Computed effects of interface changes in a nanobody against a DUF1127 domain-containing protein

The target was a DUF1127 domain-containing protein from Pseudoruegeria, and the binder was a nanobody of 120 residues. All structures and outcomes below were computed with a structure prediction model; none has been confirmed by experiment. Residues are numbered sequentially along each chain.

Target sequence: MAYINTAAHNEFAPLRRAAELLEGFKAKRELRRKYLELYNELDALSDRDLNDIGISRYNIADIARKHVYGA

Starting design: EVQLVESGGGLVQPGGSLRLSCTTSTSLSGFSIVGWYRQAPGKQRELVASILNRGRTRYADSMKGRFTISRDNARNTVFLEMNNLTTEDTAVYYCNALLLDSELILYEYWGQGTQVTVSS

Modelled complex:
């Protein structure tokens, strides 16, 4: 019975790790962009407009954070 | 699944008029805000007009009374009447809807966009 050494599967591990770090930075940057976009859309409403939809200006940050980050 | 379907875009000469429609797949009255944004090539997307759940309308300052947003809840449709169009109004126009539930969780929906081209 012959065994094949599978250790060679990871010869590209440094390139994969660099790509993973880059995707992580891109993901964080995209979430920040989405947060600011939503925050600014809601913040552009007047206080009267915010009241019409059932929120205050002090709710905006939490609403945008929950929408983009989930918490 | 909530869907927003825009229609009414097209080619129009300067000074002309168009009416855009956005039909929602669920009850229009359930949304907190429904409105129109536009994006011209190389520019950021900008608010054109919106209508809030109690009927108050908002317009970007640059529209200067040329555009009118209205709604028909029975047909689940929001309209944008655009008059005295110029080449600077050339853009893709997007319908957007925000739904804020009782726990303040926000849901946001976008249509696919409809092209408006103002050209002589």
């Amino acid at each position: 019975m012959a065994y094949i050494n599978t250790a060679a599967h990871n010869e590209f591990a440094p390139l994969r790790r660099a790509a993973e770090l880059l995707e992580g930075f891109k993901a964080k940057r995209e979430l920040r962009r989405k947060y600011l976009e939503l925050y600014n859309e809601l913040d552009a409403l007047s206080d009267r407009d915010l009241n019409d939809i059932g929120i205050s200006r002090y709710n905006i940050a939490d609403i945008a954070r929950k929408h983009v980050y989930g918490a | 699944e909530v869907q927003l379907v825009e229609s009414g875009g097209g080619l129009v000469q300067p000074g002309g008029s168009l009416r855009l429609s956005c039909t929602t797949s669920t009850s229009l009255s359930g949304f907190s805000i429904v409105g129109w944004y536009r994006q011209a090539p190389g520019k950021q997307r900008e608010l054109v007009a919106s209508i809030l759940n109690r009927g108050r309308t908002r317009y970007a300052d640059s529209m200067k009374g040329r555009f009118t947003i209205s709604r028909d809840n029975a047909r689940n449709t929001v309209f944008l009447e655009m008059n005295n169009l110029t080449t600077e109004d050339t853009a893709v126009y997007y319908c957007n809807a925000l739904l804020l539930d009782s726990e303040l969780i926000l849901y946001e929906y976008w249509g696919q966009g409809t092209q408006v081209t103002v050209s002589s």

The starting design was modelled against a largely helical surface of the target, where a greasy patch (Leu38, Ile53, Ile55, Ile63) is bordered by acidic residues (Glu37, Glu41, Asp49, Asp52). In the binder's CDR1, Ser32 and Ile33 lay on target Ile53. In CDR2, Leu52 covered Asp49 and Ile53, while Arg54, Arg56 and Arg58 faced the acidic residues. In CDR3, Leu100, Leu104 and Leu106 covered the greasy patch. Framework Arg45 formed a salt bridge with target Glu37.

1. The first variant was R58N + L100F + L104V. Arg58, in CDR2, had packed against target Leu45 and paired with Asp49; in CDR3, Leu100 had rested on Ile55 and Ile63, and Leu104 on Ile63. Scoring R58N + L100F + L104V suggested better binding to the target, and the variant became the best design so far. Phe100 now reached Leu42 and Ile53 as well as Ile55 and Ile63, whereas Asn58 and Val104 made only slight contact, with Ala44 and Ile63. The broader aromatic surface at 100 may have outweighed the lost salt bridge, but the three changes were not separated.

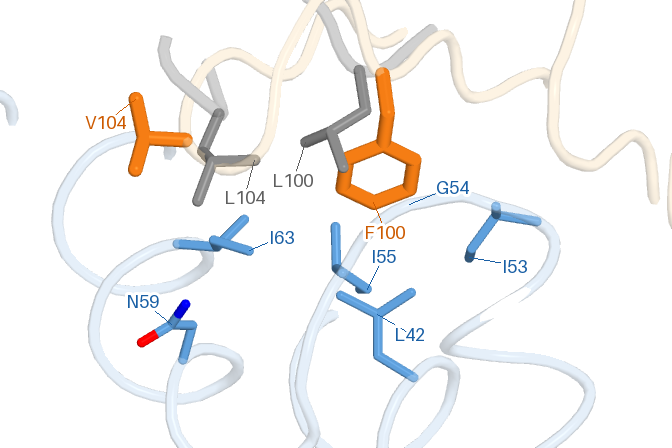
Close-up of L100F and L104V near target residues Leu42, Ile53, Ile55 and Ile63, with the old side chains gray, the new ones orange and the target blue. Throughout, dashed lines are the polar contacts of just the one model drawn; some don't hold up in repeat predictions, and the text doesn't count them.

2. The next variant was S50G + L52G + E108D. In CDR2, Ser50 had only grazed target Glu41, while Leu52 had covered Asp49 and Ile53; in CDR3, Glu108 had hydrogen-bonded to His67 and lain against it. If S50G + L52G + E108D were made, the binder was predicted to bind the target far worse, and the changes were dropped. The model no longer gave a dependable placement, so there were no new contacts to compare. Removing the Leu52 side chain probably cost greasy contact, though the share of each change is unknown.

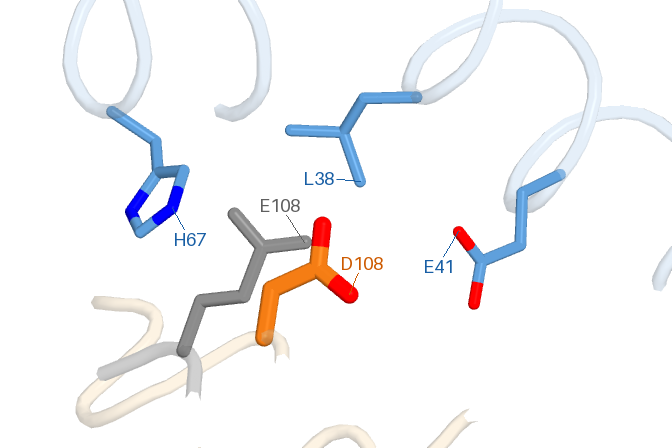
Close-up of E108D with target residues Leu38, Glu41 and His67.

3. I33W + L52N + R54P followed. Ile33, in CDR1, had rested on target Ile53; Leu52 had covered Asp49 and Ile53; Arg54, in CDR2, had formed a salt bridge with Asp52. The prediction for I33W + L52N + R54P against the target was strongly unfavorable, and the best design so far stayed in place. Again the binder had no reliable modelled position. Polar Asn in place of greasy Leu52, and the loss of charge at 54, are plausible contributors that this variant cannot rank.

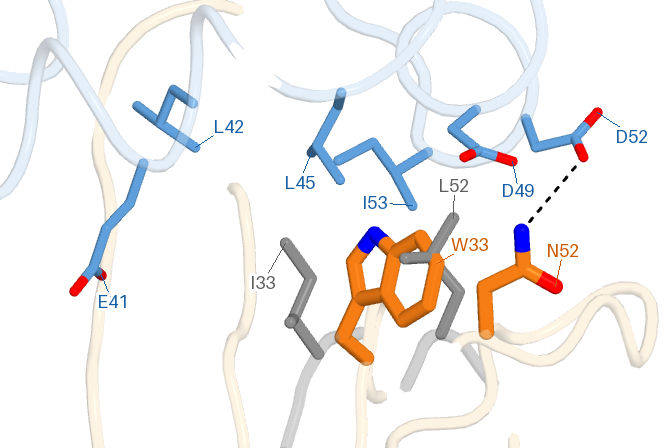
Close-up of I33W and L52N with target residues Leu42, Leu45, Asp49, Asp52 and Ile53.

4. S32N + R54Y changed CDR1 and CDR2 together. Ser32 had lain on target Ile53, and Arg54 had both packed against Asp52 and paired with its charge. Scoring S32N + R54Y suggested essentially unchanged binding to the target, and the variant was not carried forward. Asn32 still lay on Ile53, and the Tyr54 side chain hydrogen-bonded to the backbone of Asp52 while keeping contact with that residue. The new hydrogen bond may have offset the lost salt bridge.

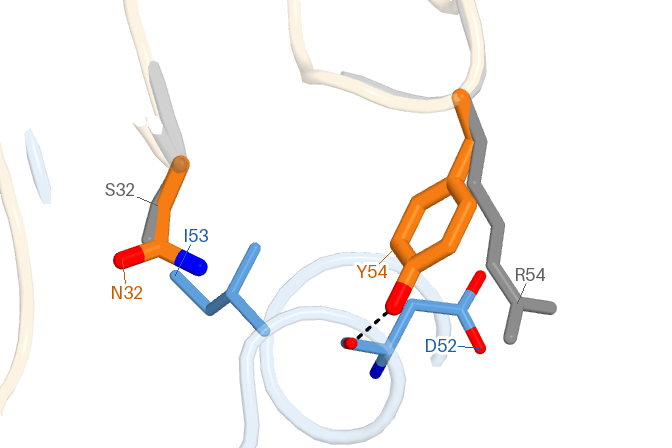
Close-up of S32N and R54Y with target residues Asp52 and Ile53.

5. F100I was a single change in CDR3, where Phe100 had covered target Leu42, Ile53, Ile55 and Ile63. If F100I were made, the binder was predicted to bind the target better, and this became the best design so far. Ile100 kept only Ile53 and Ile55, but neighboring Val104 now packed properly against Ile63. The smaller side chain may have made room for Val104.

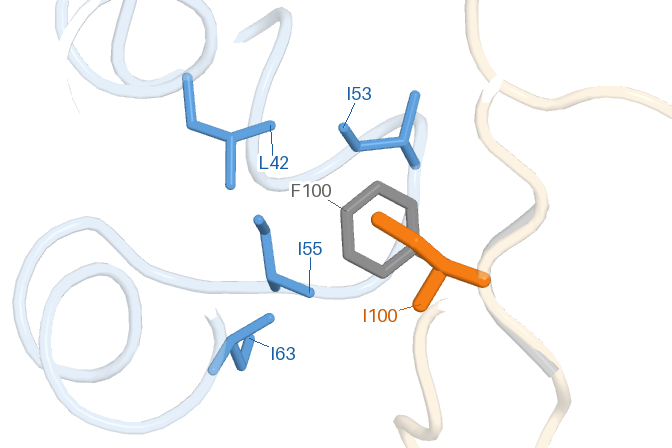
Close-up of F100I with target residues Leu42, Ile53, Ile55 and Ile63.

6. I100A shortened the same residue, which had been lying on target Ile53 and Ile55. The prediction for I100A against the target was strongly unfavorable, and Ile100 was kept. Ala100 held on to Ile55 alone, and contacts from Val104 to Ile63 and from Leu106 to His67 also disappeared. Alanine was probably too small to fill this greasy site.

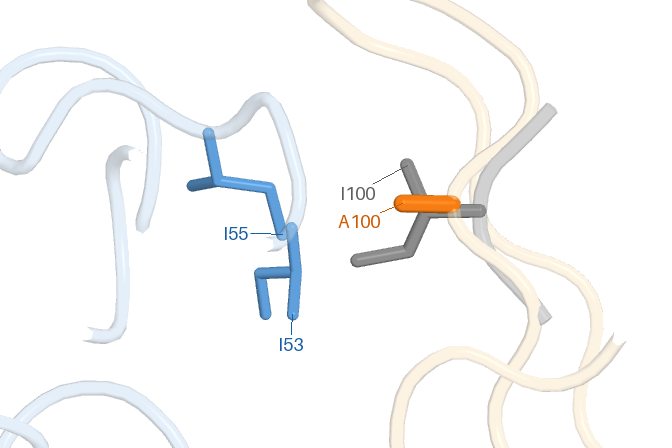
Close-up of I100A with target residues Ile53 and Ile55.

7. R54S + L106F joined a CDR2 change to a CDR3 change. Arg54 had paired with target Asp52, and Leu106 had covered Leu38, Ile63 and His67. Scoring R54S + L106F suggested far poorer binding to the target, and neither change was retained. Ser54 only grazed Asp52; Phe106 touched the same three residues as Leu106 had, but Val104 lost Ile63. The bulkier ring may have disturbed its surroundings, although the effect cannot be assigned to either change.

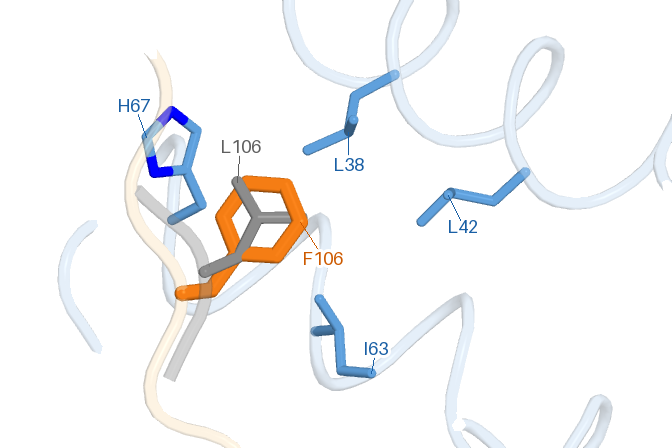
Close-up of L106F with target residues Leu38, Leu42, Ile63 and His67.

8. S50E placed an acid in CDR2, where Ser50 had made only slight contact with target Glu41. If S50E were made, the binder was predicted to bind the target worse, and Ser50 stayed. Glu50 merely brushed Leu45. Asn58 gained a hydrogen bond to Asp49, but contacts from Gln44 to Arg33, Arg56 to Asp49 and Leu98 to Leu38 were lost. A negative charge was likely a poor match for this acidic part of the target.

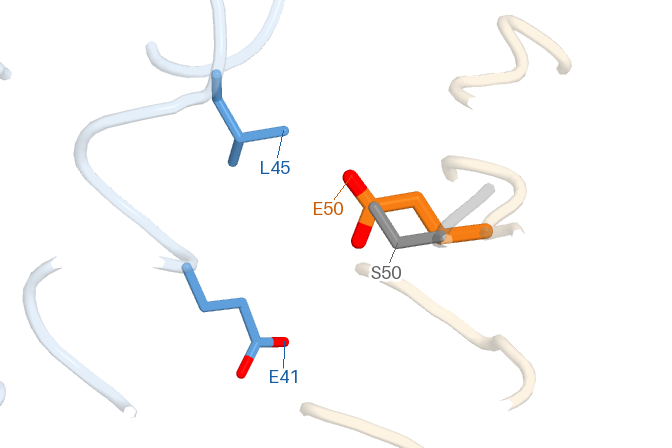
Close-up of S50E with target residues Glu41 and Leu45.

9. S32G removed the CDR1 side chain that had lain on target Ile53. The prediction for S32G against the target was strongly unfavorable, and the best design so far was unchanged. Gly32 barely met Ile53, Ile100 lost Ile53, and Val104 moved from Ile63 to Asn59. Even a small side chain at 32 apparently helped to cover Ile53.

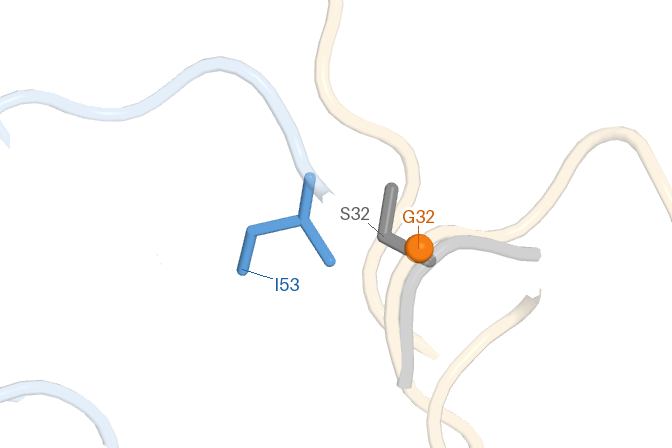
Close-up of S32G with target residue Ile53.

10. L28I + I100L paired a CDR1 residue that had no steady target contact with Ile100, which had covered target Ile53 and Ile55. Scoring L28I + I100L suggested poorer binding to the target, and the variant was set aside. Ile28 still made no steady contact, while Leu100 kept both isoleucines and added Ile63. Gln44 lost Arg33, but the contacts do not clearly explain the decline.

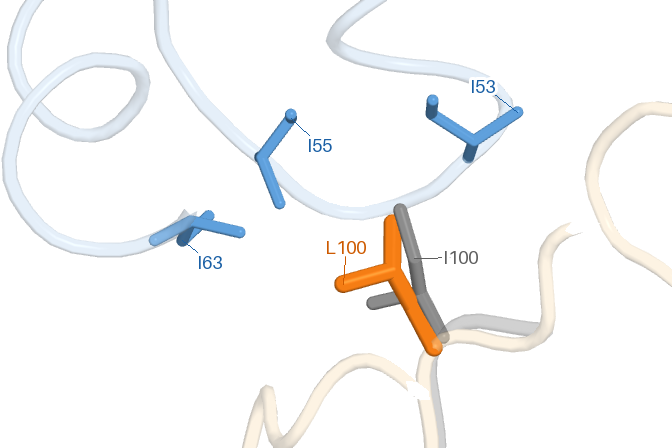
Close-up of I100L with target residues Ile53, Ile55 and Ile63.

11. S32Y + L52N + L106A altered all three CDRs. Ser32 had lain on target Ile53, Leu52 on Asp49 and Ile53, and Leu106 on Leu38, Ile63 and His67. If S32Y + L52N + L106A were made, the binder was predicted to bind the target far worse, and none of the changes was kept. No trustworthy placement emerged. Two greasy side chains had been replaced by a polar and a much smaller one, which may account for much of the loss.

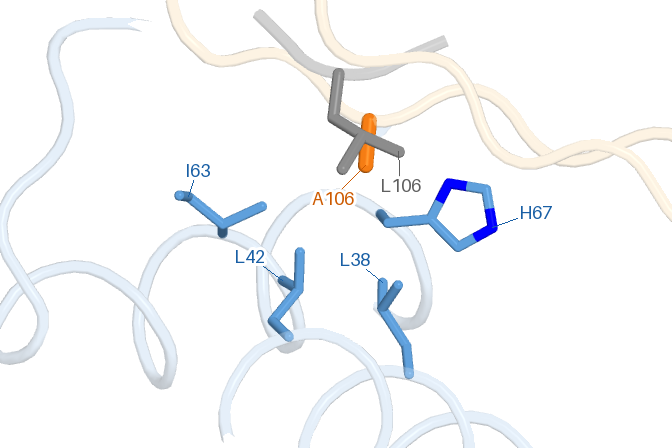
Close-up of L106A with target residues Leu38, Leu42, Ile63 and His67.

12. R54N + I100L + V104L came next. Arg54 had paired with target Asp52, Ile100 had covered Ile53 and Ile55, and Val104 had packed against Ile63. The prediction for R54N + I100L + V104L against the target was unfavorable, and the best design so far remained. Asn54 hydrogen-bonded to Asp52 and Leu104 kept Ile63, but Leu100 exchanged Ile53 for Ile63. Losing cover over Ile53 may have contributed; the changes were not tested apart here.

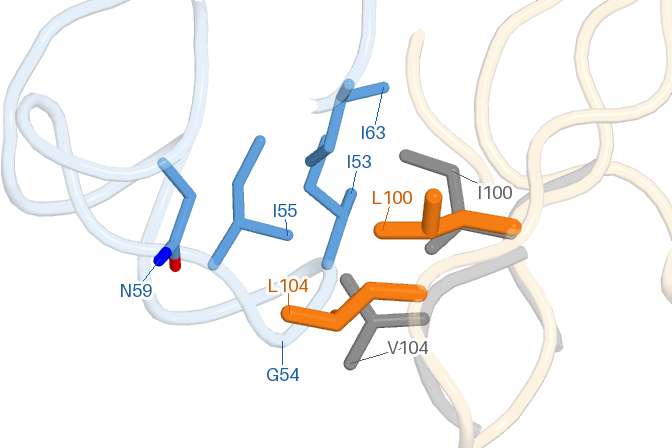
Close-up of I100L and V104L with target residues Ile53, Ile55 and Ile63.

13. L52F enlarged the CDR2 residue that had covered target Asp49 and Ile53. Scoring L52F suggested far poorer binding to the target, and Leu52 was kept. Phe52 still met both residues, but framework Tyr37 lost its hydrogen bond to Glu41 and Gln44 lost Arg33. The larger ring may have shifted the framework away from its contacts.

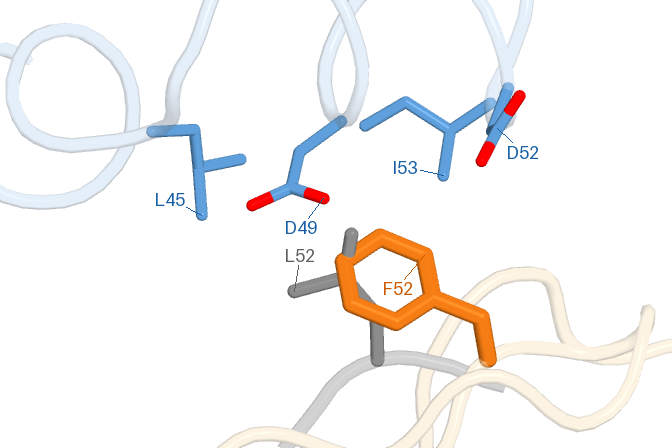
Close-up of L52F with target residues Leu45, Asp49, Asp52 and Ile53.

14. E108T changed the CDR3 residue that had hydrogen-bonded to target His67 while sitting near the like-charged Glu37. If E108T were made, the binder was predicted to bind the target worse, and Glu108 was retained. Thr108 kept the hydrogen bond and packing to His67 and removed the like-charge proximity, so the contacts do not explain the result.

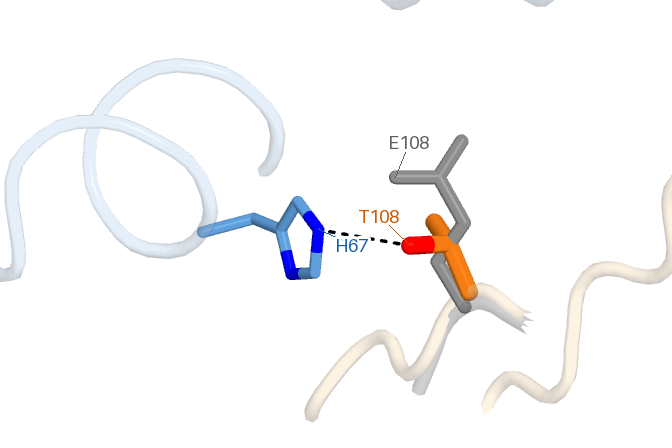
Close-up of E108T with target residue His67.

15. G30S + R54T combined a CDR1 residue without steady target contact and Arg54, which had packed against target Asp52 and paired with it. The prediction for G30S + R54T against the target was favorable, and this became the best design so far. Ser30 still had no steady contact, and Thr54 packed against Asp52 without a salt bridge. The charge pair was apparently dispensable in this setting, but the contacts do not show which change brought the gain.

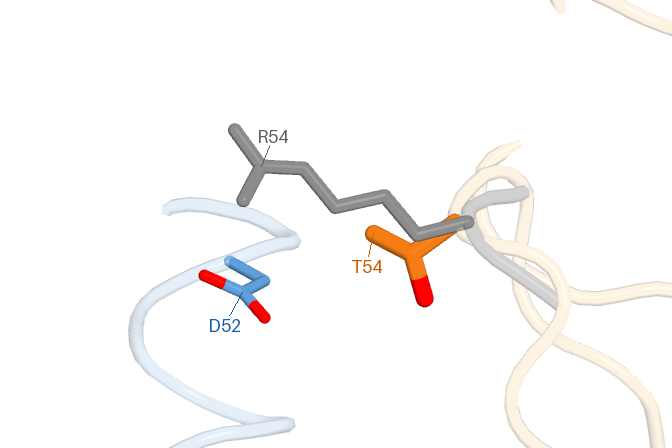
Close-up of R54T with target residue Asp52.

16. S32L put a larger, greasy side chain in CDR1, where Ser32 had lain on target Ile53. Scoring S32L suggested poorer binding to the target, and Ser32 stayed. Leu32 still covered Ile53, and the backbone of Leu106 gained a hydrogen bond to His67, but Ile100 lost Ile53. The bulkier residue may have crowded Ile100 out.

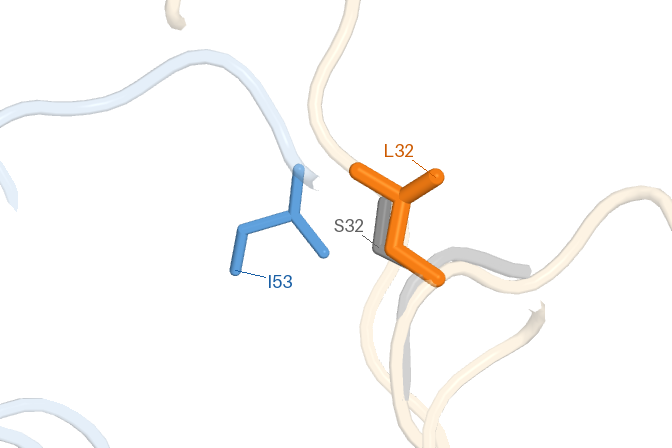
Close-up of S32L with target residue Ile53.

The best design overall was the one from the fifteenth variant, predicted to bind far better than the start. It carried G30S, R54T, R58N, L100I and L104V.

Final design: EVQLVESGGGLVQPGGSLRLSCTTSTSLSSFSIVGWYRQAPGKQRELVASILNTGRTNYADSMKGRFTISRDNARNTVFLEMNNLTTEDTAVYYCNALLIDSEVILYEYWGQGTQVTVSS

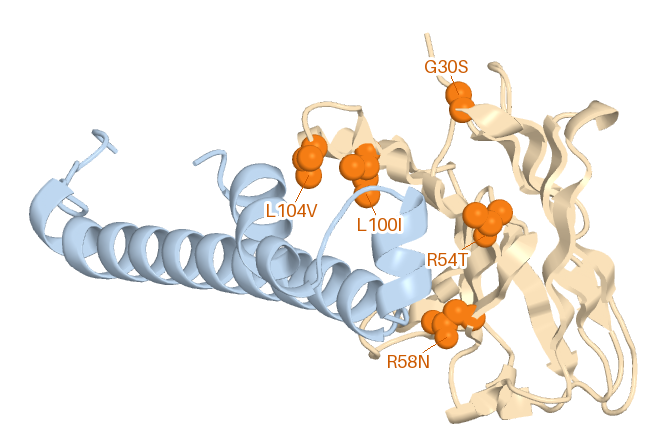
The whole final complex, with the target pale blue, the binder pale orange and the side chains that differ from the start shown as orange spheres.

What the predictions favor for this target is a compact, greasy core with a selective polar rim. Position 100 carried much of the interface: isoleucine over target Ile53 and Ile55 was preferred to phenylalanine and alanine, and both variants with leucine there fell short, though each held other changes. Leucine at 52 suited Asp49 and Ile53; phenylalanine was too costly, and the variants with glycine or asparagine also failed, in combination with other changes. Leucine at 106 is worth keeping over Leu38, Ile63 and His67, with less certainty because its replacements were never tested alone. Valine at 104 suited Ile63 within the best design.

Position 32 favored a small side chain over Ile53: serine served well, and asparagine was tolerated alongside R54Y, but glycine and leucine were not. At 54, contact with Asp52 did not require a positive charge, since threonine and tyrosine appeared in variants that held or improved the prediction. Glutamate at 108 was preferred to threonine beside His67. The main things to avoid are an added acid at 50, a cavity at 100, and extra bulk at 32 or 52, even when the direct contacts appear to survive.